Mutating a nanobody against a SnoaL-like domain

The surface covered by this nanobody combined helices, short stretches of strand and several loops, with exposed hydrophobic side chains among polar and acidic ones. It belonged to a SnoaL-like domain-containing protein from Mycobacteriales. All structures and binding effects described here came from computation, and none was measured.

Target sequence: MNATTTVAALLDAENVRDLRAMEQLLDPAVTFEMPFAPGGDMSVTGRDQLLALLSDSLDAENGTFVDWRLDVSALYETSTPGVVFAEYAAEAVTRFGMTYRQAYVARFSVRGGSVTWWREWFNPEPLAAVMSETA

Starting nanobody: QVQLQESGGGLVQPGGSLRLSCIASGRTISNYNMGWFRQVPGKERTFVSGINRNGDFTYYVNSVKGRFTISRDRAKNTVYLQMNSLKPEDTAVYYCAALFSLFIPAYWGQGTQVTVSS

The predicted pose of the binder on its target:
Amino acid sequence: MNATTTVAALLDAENVRDLRAMEQLLDPAVTFEMPFAPGGDMSVTGRDQLLALLSDSLDAENGTFVDWRLDVSALYETSTPGVVFAEYAAEAVTRFGMTYRQAYVARFSVRGGSVTWWREWFNPEPLAAVMSETA
Amino acid sequence: QVQLQESGGGLVQPGGSLRLSCIASGRTISNYNMGWFRQVPGKERTFVSGINRNGDFTYYVNSVKGRFTISRDRAKNTVYLQMNSLKPEDTAVYYCAALFSLFIPAYWGQGTQVTVSS
């Protein structure tokens, strides 16, 4: 119940690139995982480190994506209290002018109105393509 | 324009260490996030490690965590990758990159070969 509201708020904050709102919804010791990141699975532990990664990508003034949208299509409660799954998609353009389209399934753990664990599964090929389009 | 030149690659036995250096010229890299990528023949370059422009935050793929350390020296306009406990799976051409974002390169170096073989 509180878990789905917390996740919805976090994803809405991401959609509008409100990193201060995201900070308020992330546990100080949050773990963020990308099992299918290009180059292999990757994880980031700690809210400050995760926000630095998100800022590098999404900050309106200095981030890589100049046109970012996130469309949440589903939120699923689970039989495990505090665990929520979500389906969402990003559509974005980089500062370099490249289009990025991505679809995600993510697992969230929520405690006390804060996300403690965020695991994001996505197809690595759209991200790898952006990485290979330089020069 | 930024020109990046890697050095420090070579042949090493499993369990060995190498230190890669990446020196920038033409323009300072102090305002860029920096990264190391690697490429095995027939595959695309993939992310290994990144460091933000301040040097406050470092990022690694899990397969190299605890073995590799990225660092930077702003005064020398140089980025390093210390590689310890090397494995045959680490064999690749390693590229330094100046980054628009952690995963989005703007400028590439020429690459340096690292070979780990028994």

Numbering runs sequentially along each chain, without an antibody scheme. At the start, the binder's CDR2 lay along the target helix carrying D48 to L53, its framework met target G39 to S43, and CDR3 reached target D56, T64, F96 and the helix around M131. Each trial mutated the best design so far, the incumbent, and was compared with it.

Trial 1, F57S in CDR2, was predicted to be strongly deleterious. The phenylalanine had covered target D48, Q49 and A52, whereas serine only grazed the latter two. Binder T58 also lost its backbone hydrogen bond to target Q49, and binder Y59 stopped leaning on that residue. The ring probably both buried the helix surface and steadied its neighbours. The starting design stayed.

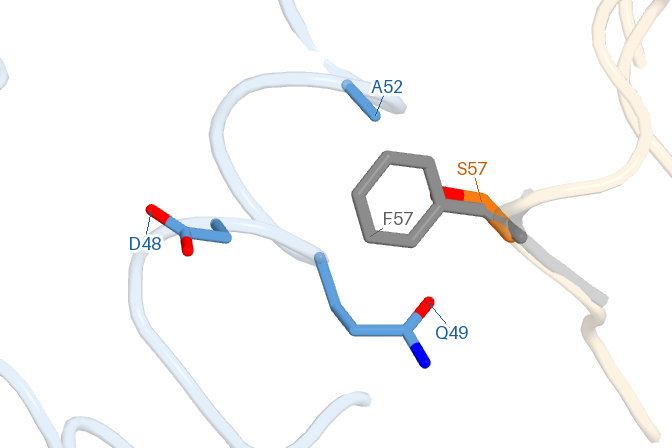
F57S beside target D48, Q49 and A52, with the old side chain gray, the new one orange and target residues blue. The close-ups each come from a single predicted structure, whose polar contacts are dashed; the text follows the consensus of the predictions, so the two can differ.

In trial 2, the CDR3 mutation F100R was predicted to be beneficial, and it was carried forward. Both side chains rested against target F96. Elsewhere, binder V61 gained contact with target G40, while binder P105 lost target M131. Arginine can lie against an aromatic ring while leaving its charge exposed to water, which may have suited this acidic target, but the contacts did not establish a reason.

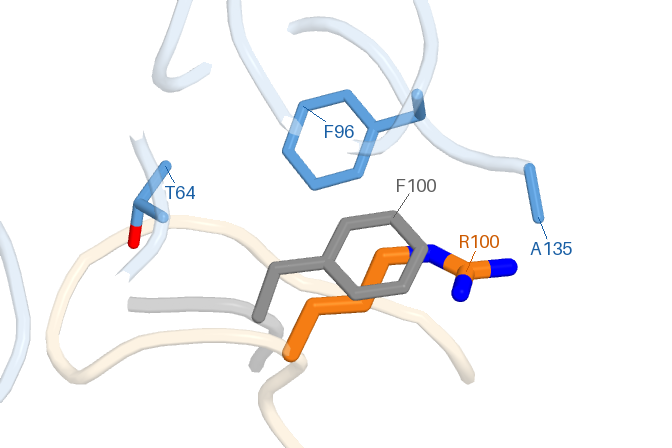
F100R with target T64, F96 and A135.

Trial 3 introduced A106P in CDR3, which was predicted to be highly deleterious. Alanine had no persistent target contact, and proline merely brushed target F96, M131 and E133 to A135. The binder shifted, with R100 leaving target F96 and L102 losing its packing and backbone hydrogen bond to target D56. Proline's restricted backbone, directly after binder P105, may have distorted the loop. A106 stayed.

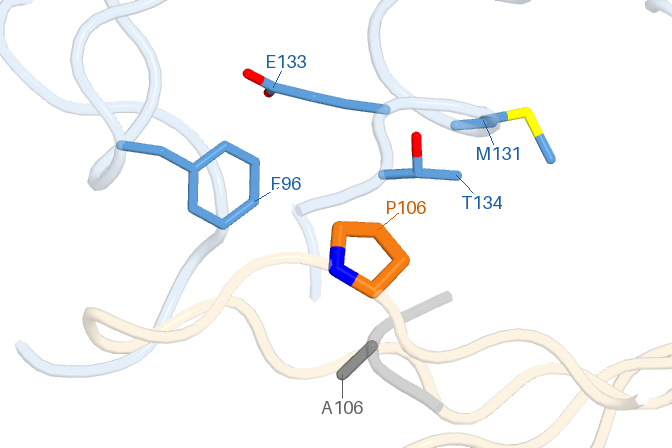
A106P near target F96, M131, E133 and T134.

L102G, the CDR3 mutation of trial 4, was predicted to be beneficial and joined R100 in the incumbent. Leucine had touched target L53 and D56, with a backbone hydrogen bond to D56. Glycine instead bonded backbone to backbone with target N62. Binder S101 traded its side-chain hydrogen bond to target T64 for bonds through its backbone, and binder F103 moved off target L53. Glycine's flexibility probably let the loop settle against the target's main chain, outweighing the lost hydrophobic contact.

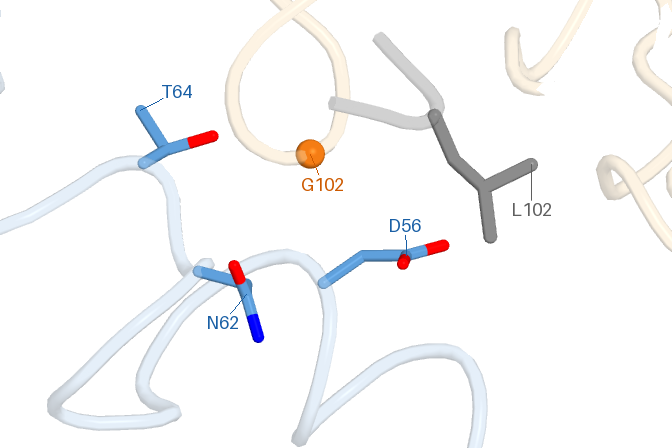
L102G with target D56, N62 and T64, the old binder overlaid on the new pose.

For trial 5, F57Y, the predicted effect was neutral. Tyrosine covered target D48, Q49 and A52 just as phenylalanine had, and its hydroxyl found no hydrogen bond partner on the target. Alongside the serine result, this suggested that the ring was the useful feature. The incumbent kept F57.

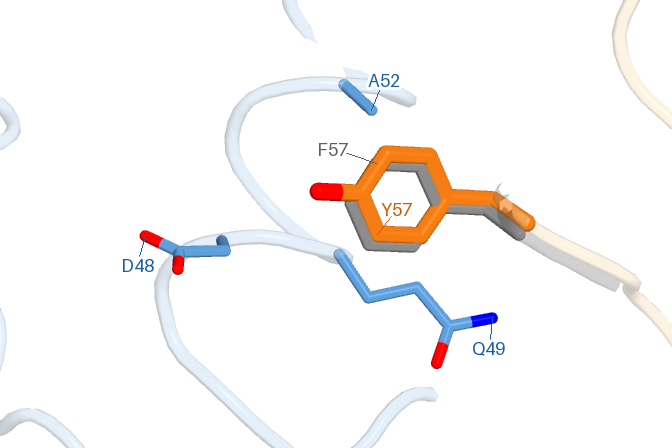
F57Y against target D48, Q49 and A52.

Trial 6 made Y59Q in CDR2 and was predicted to be severely deleterious. Tyrosine had nestled among target M42, V44, Q49 and L53 while hydrogen bonding to the backbone of Q49 and L53. The glutamine variant could not be placed reliably, so its contacts were unknown. A flexible amide was presumably a poor substitute for a ring in this largely hydrophobic patch, and Y59 remained.

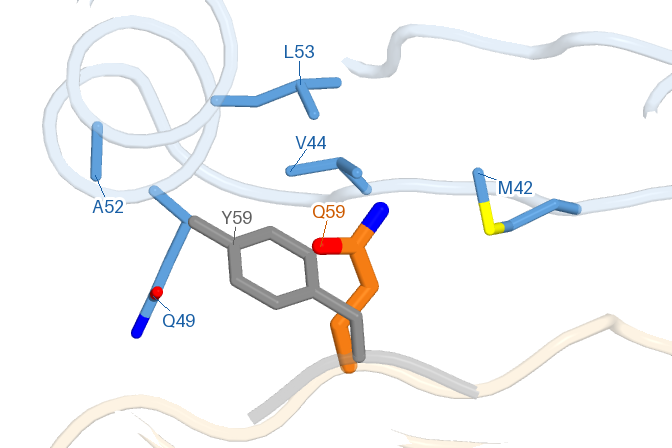
Y59Q among target M42, V44, Q49, A52 and L53.

The pair Y59F+R100V in trial 7 was predicted to be deleterious and was dropped. Phenylalanine preserved the packing against target M42, V44, Q49 and L53 but had no hydroxyl to bond with the helix backbone. Valine, like arginine, touched target F96. The missing hydrogen bonds were a plausible cost, although the simultaneous loss of arginine prevented assigning blame.

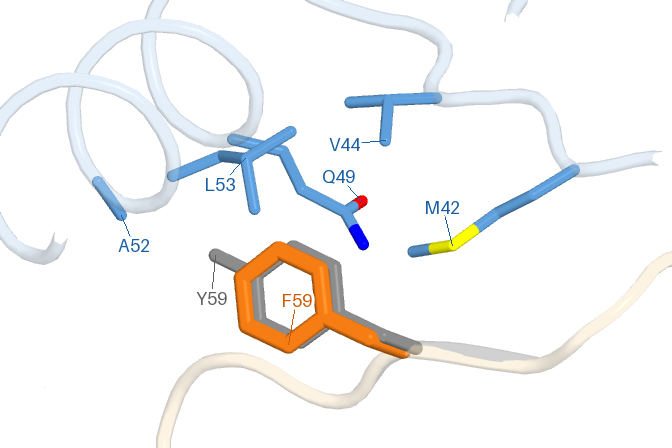
Y59F with target M42, V44, Q49, A52 and L53.

Trial 8 combined R100N+F103M in CDR3, with a deleterious predicted effect. Asparagine still met target F96. In the incumbent, binder F103 had spanned target D56, S57, T64, F65, L127, V130 and M131. Methionine retained only S57 and T64, including the backbone hydrogen bond to T64, and binder G102 lost its bond to target N62. A slimmer side chain may have bridged the helices less well, but either mutation could have contributed. Neither was kept.

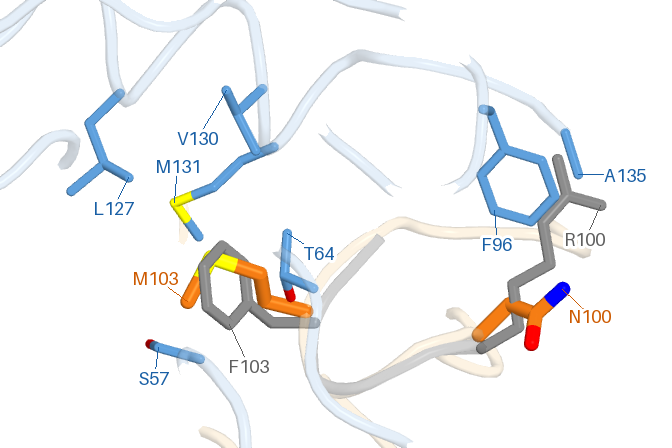
R100N+F103M with target S57, T64, F96, L127, V130, M131 and A135.

F103W, in trial 9, was predicted to be neutral. Tryptophan gave up phenylalanine's broad contacts to lie against target D56 and hydrogen bond to it, while binder N33 in CDR1 lost its own bond to D56. Binder I104 gained contact with target V130 and A135. These gains and losses apparently balanced, and the incumbent was unchanged.

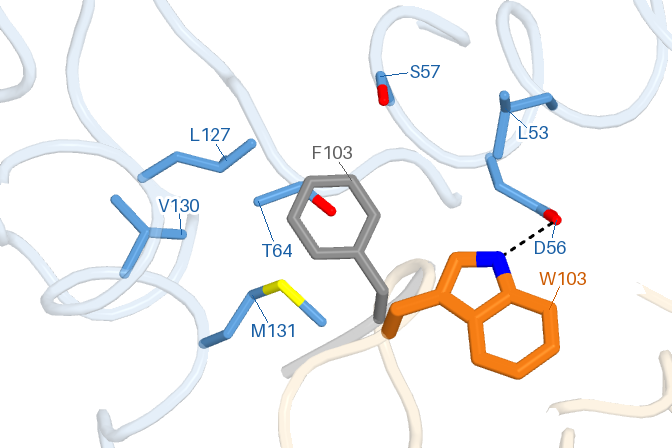
F103W with target L53, D56, S57, T64, L127, V130 and M131.

Trial 10, F103H+P105H in CDR3, was predicted to be strongly deleterious and was discarded. Phenylalanine had bridged the target's D56 and M131 regions, and proline had touched M131. No dependable binding arrangement emerged for the variant. Putting polar rings beside hydrophobic surface could have been costly, as could losing proline's rigidity, but the two mutations were not separated.

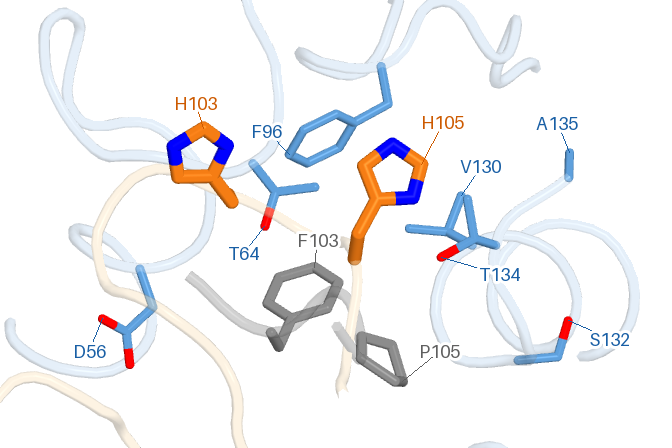
F103H+P105H overlaid on the earlier design's pose, with target D56, T64, F96, V130, S132, T134 and A135.

In trial 11, the CDR2 pair F57H+Y59S was predicted to be highly deleterious. It replaced both the ring covering target D48, Q49 and A52 and the tyrosine anchored among target M42, V44, Q49 and L53. The variant's position was too uncertain to read contacts from. Since Y59Q alone had a similar outcome, losing tyrosine might have been enough, leaving histidine's effect unknown. Both original residues stayed.

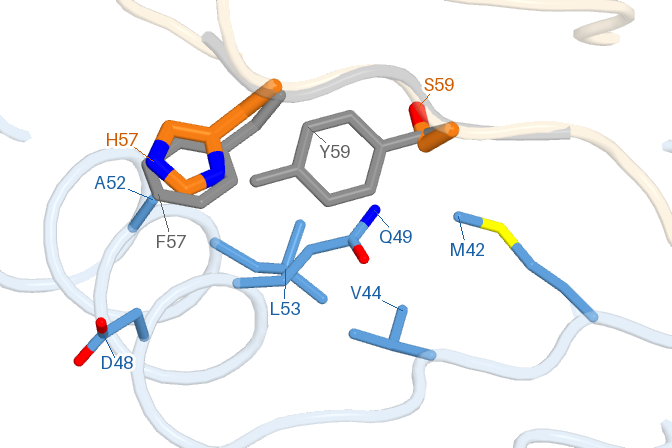
F57H+Y59S overlaid on the earlier design's pose, with target M42, V44, D48, Q49, A52 and L53.

Trial 12 paired F103Y+I104L in CDR3 and was predicted to be beneficial, so both entered the incumbent. Tyrosine preserved phenylalanine's contacts apart from target F65, kept the backbone bond to target T64 and added a hydrogen bond to target S57. Leucine retained isoleucine's contacts with target T64, T94 and F96 and also reached R95. The added hydroxyl and the different branching may each have improved the fit, so the credit belonged to the pair.

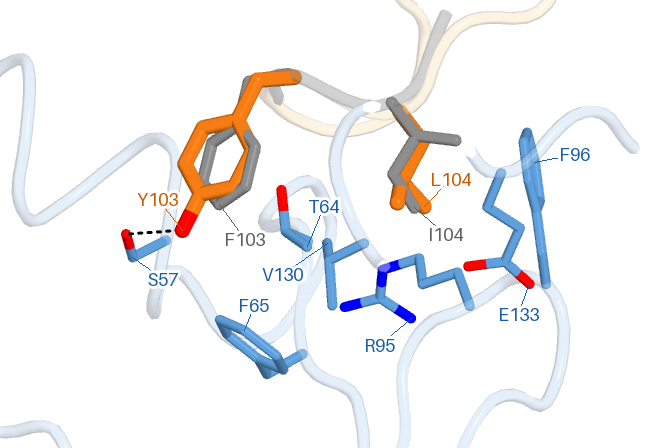
F103Y+I104L with target S57, T64, F65, R95, F96, V130 and E133.

The prediction for trial 13, F57N+T58S in CDR2, was deleterious. Serine maintained threonine's backbone hydrogen bond to target Q49, but asparagine lost target D48 and only skimmed Q49 and A52. By analogy with F57S, removing the ring was the likelier cause, though T58S was never tried alone. The pair was set aside.

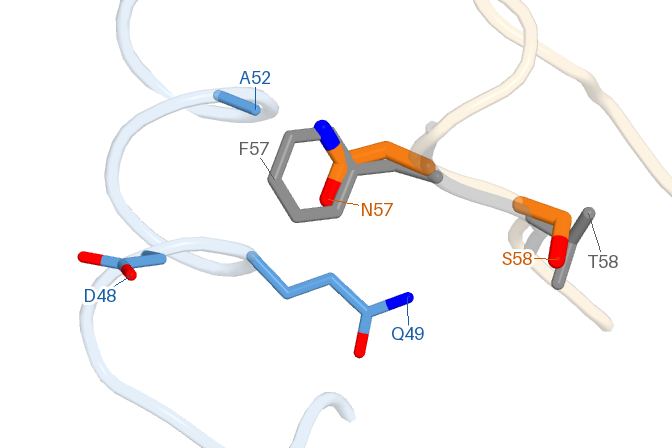
F57N+T58S beside target D48, Q49 and A52.

R100L in trial 14 was predicted to be severely deleterious. Leucine still touched target F96, but the binder changed position. Binder Y103 lost its hydrogen bond to target S57 and its packing against T64 and V130, while binder L104 gained target V130 and framework W108 met target T134. Every residue tried at position 100 contacted F96, so that contact could not explain the preference for arginine, whose charge may have mattered. R100 stayed.

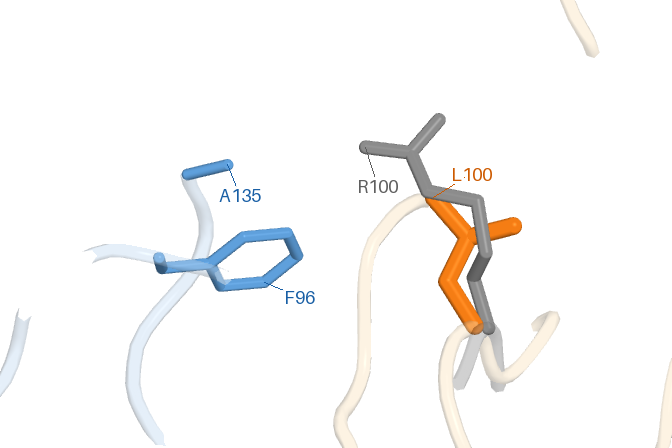
R100L with target F96 and A135.

Trial 15, G102L+Y103F, restored two starting residues and was predicted to be strongly deleterious. Leucine returned to target D56, and the backbone bond to target N62 disappeared. Phenylalanine touched only target L53 and M131, without tyrosine's bonds to S57 and T64. Binder S101 switched back to bonding target T64 through its side chain. The loop had apparently resumed its earlier arrangement, consistent with trial 4, although both reversions may have contributed. The incumbent held.

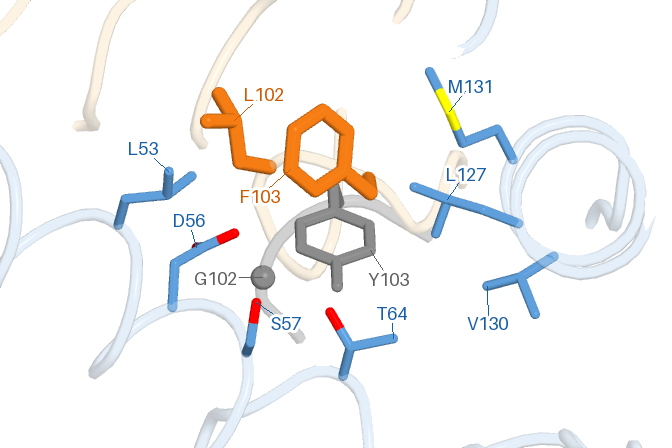
G102L+Y103F with target L53, D56, S57, T64, L127, V130 and M131.

The best design overall came from trial 12 and carried F100R+L102G+F103Y+I104L. It was predicted to bind far better than the start, with a confidently modelled interface.

Final nanobody: QVQLQESGGGLVQPGGSLRLSCIASGRTISNYNMGWFRQVPGKERTFVSGINRNGDFTYYVNSVKGRFTISRDRAKNTVYLQMNSLKPEDTAVYYCAALRSGYLPAYWGQGTQVTVSS

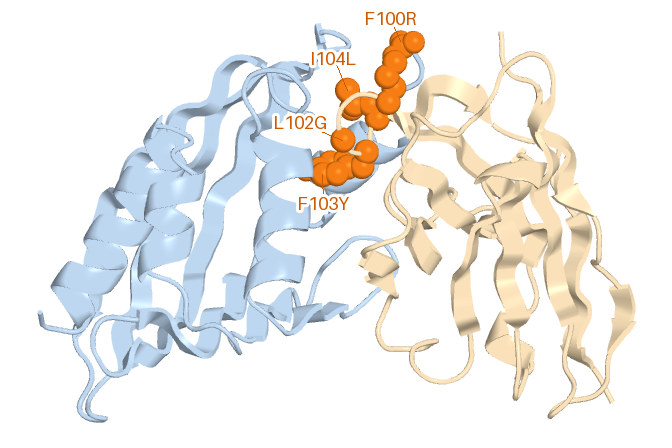
The final complex, with the target pale blue, the binder pale orange and side chains differing from the start as orange spheres.

In CDR2, the predictions favored phenylalanine or tyrosine at binder position 57 to cover the target helix around Q49, and tyrosine at 59 to combine hydrophobic packing with hydrogen bonds to that helix's backbone. Binder N62 and K65 supplied framework hydrogen bonds around target S43, though neither was varied.

In CDR3, they favored arginine at 100 beside target F96 and glycine at 102 for backbone pairing with target N62. Position 103 suited a large aromatic residue, with the best result from tyrosine reaching target S57, paired with leucine at 104 against target T94 to F96. The predictions argued against small polar replacements for the CDR2 rings, leucine at 100 or 102, histidines together at 103 and 105, and proline at 106.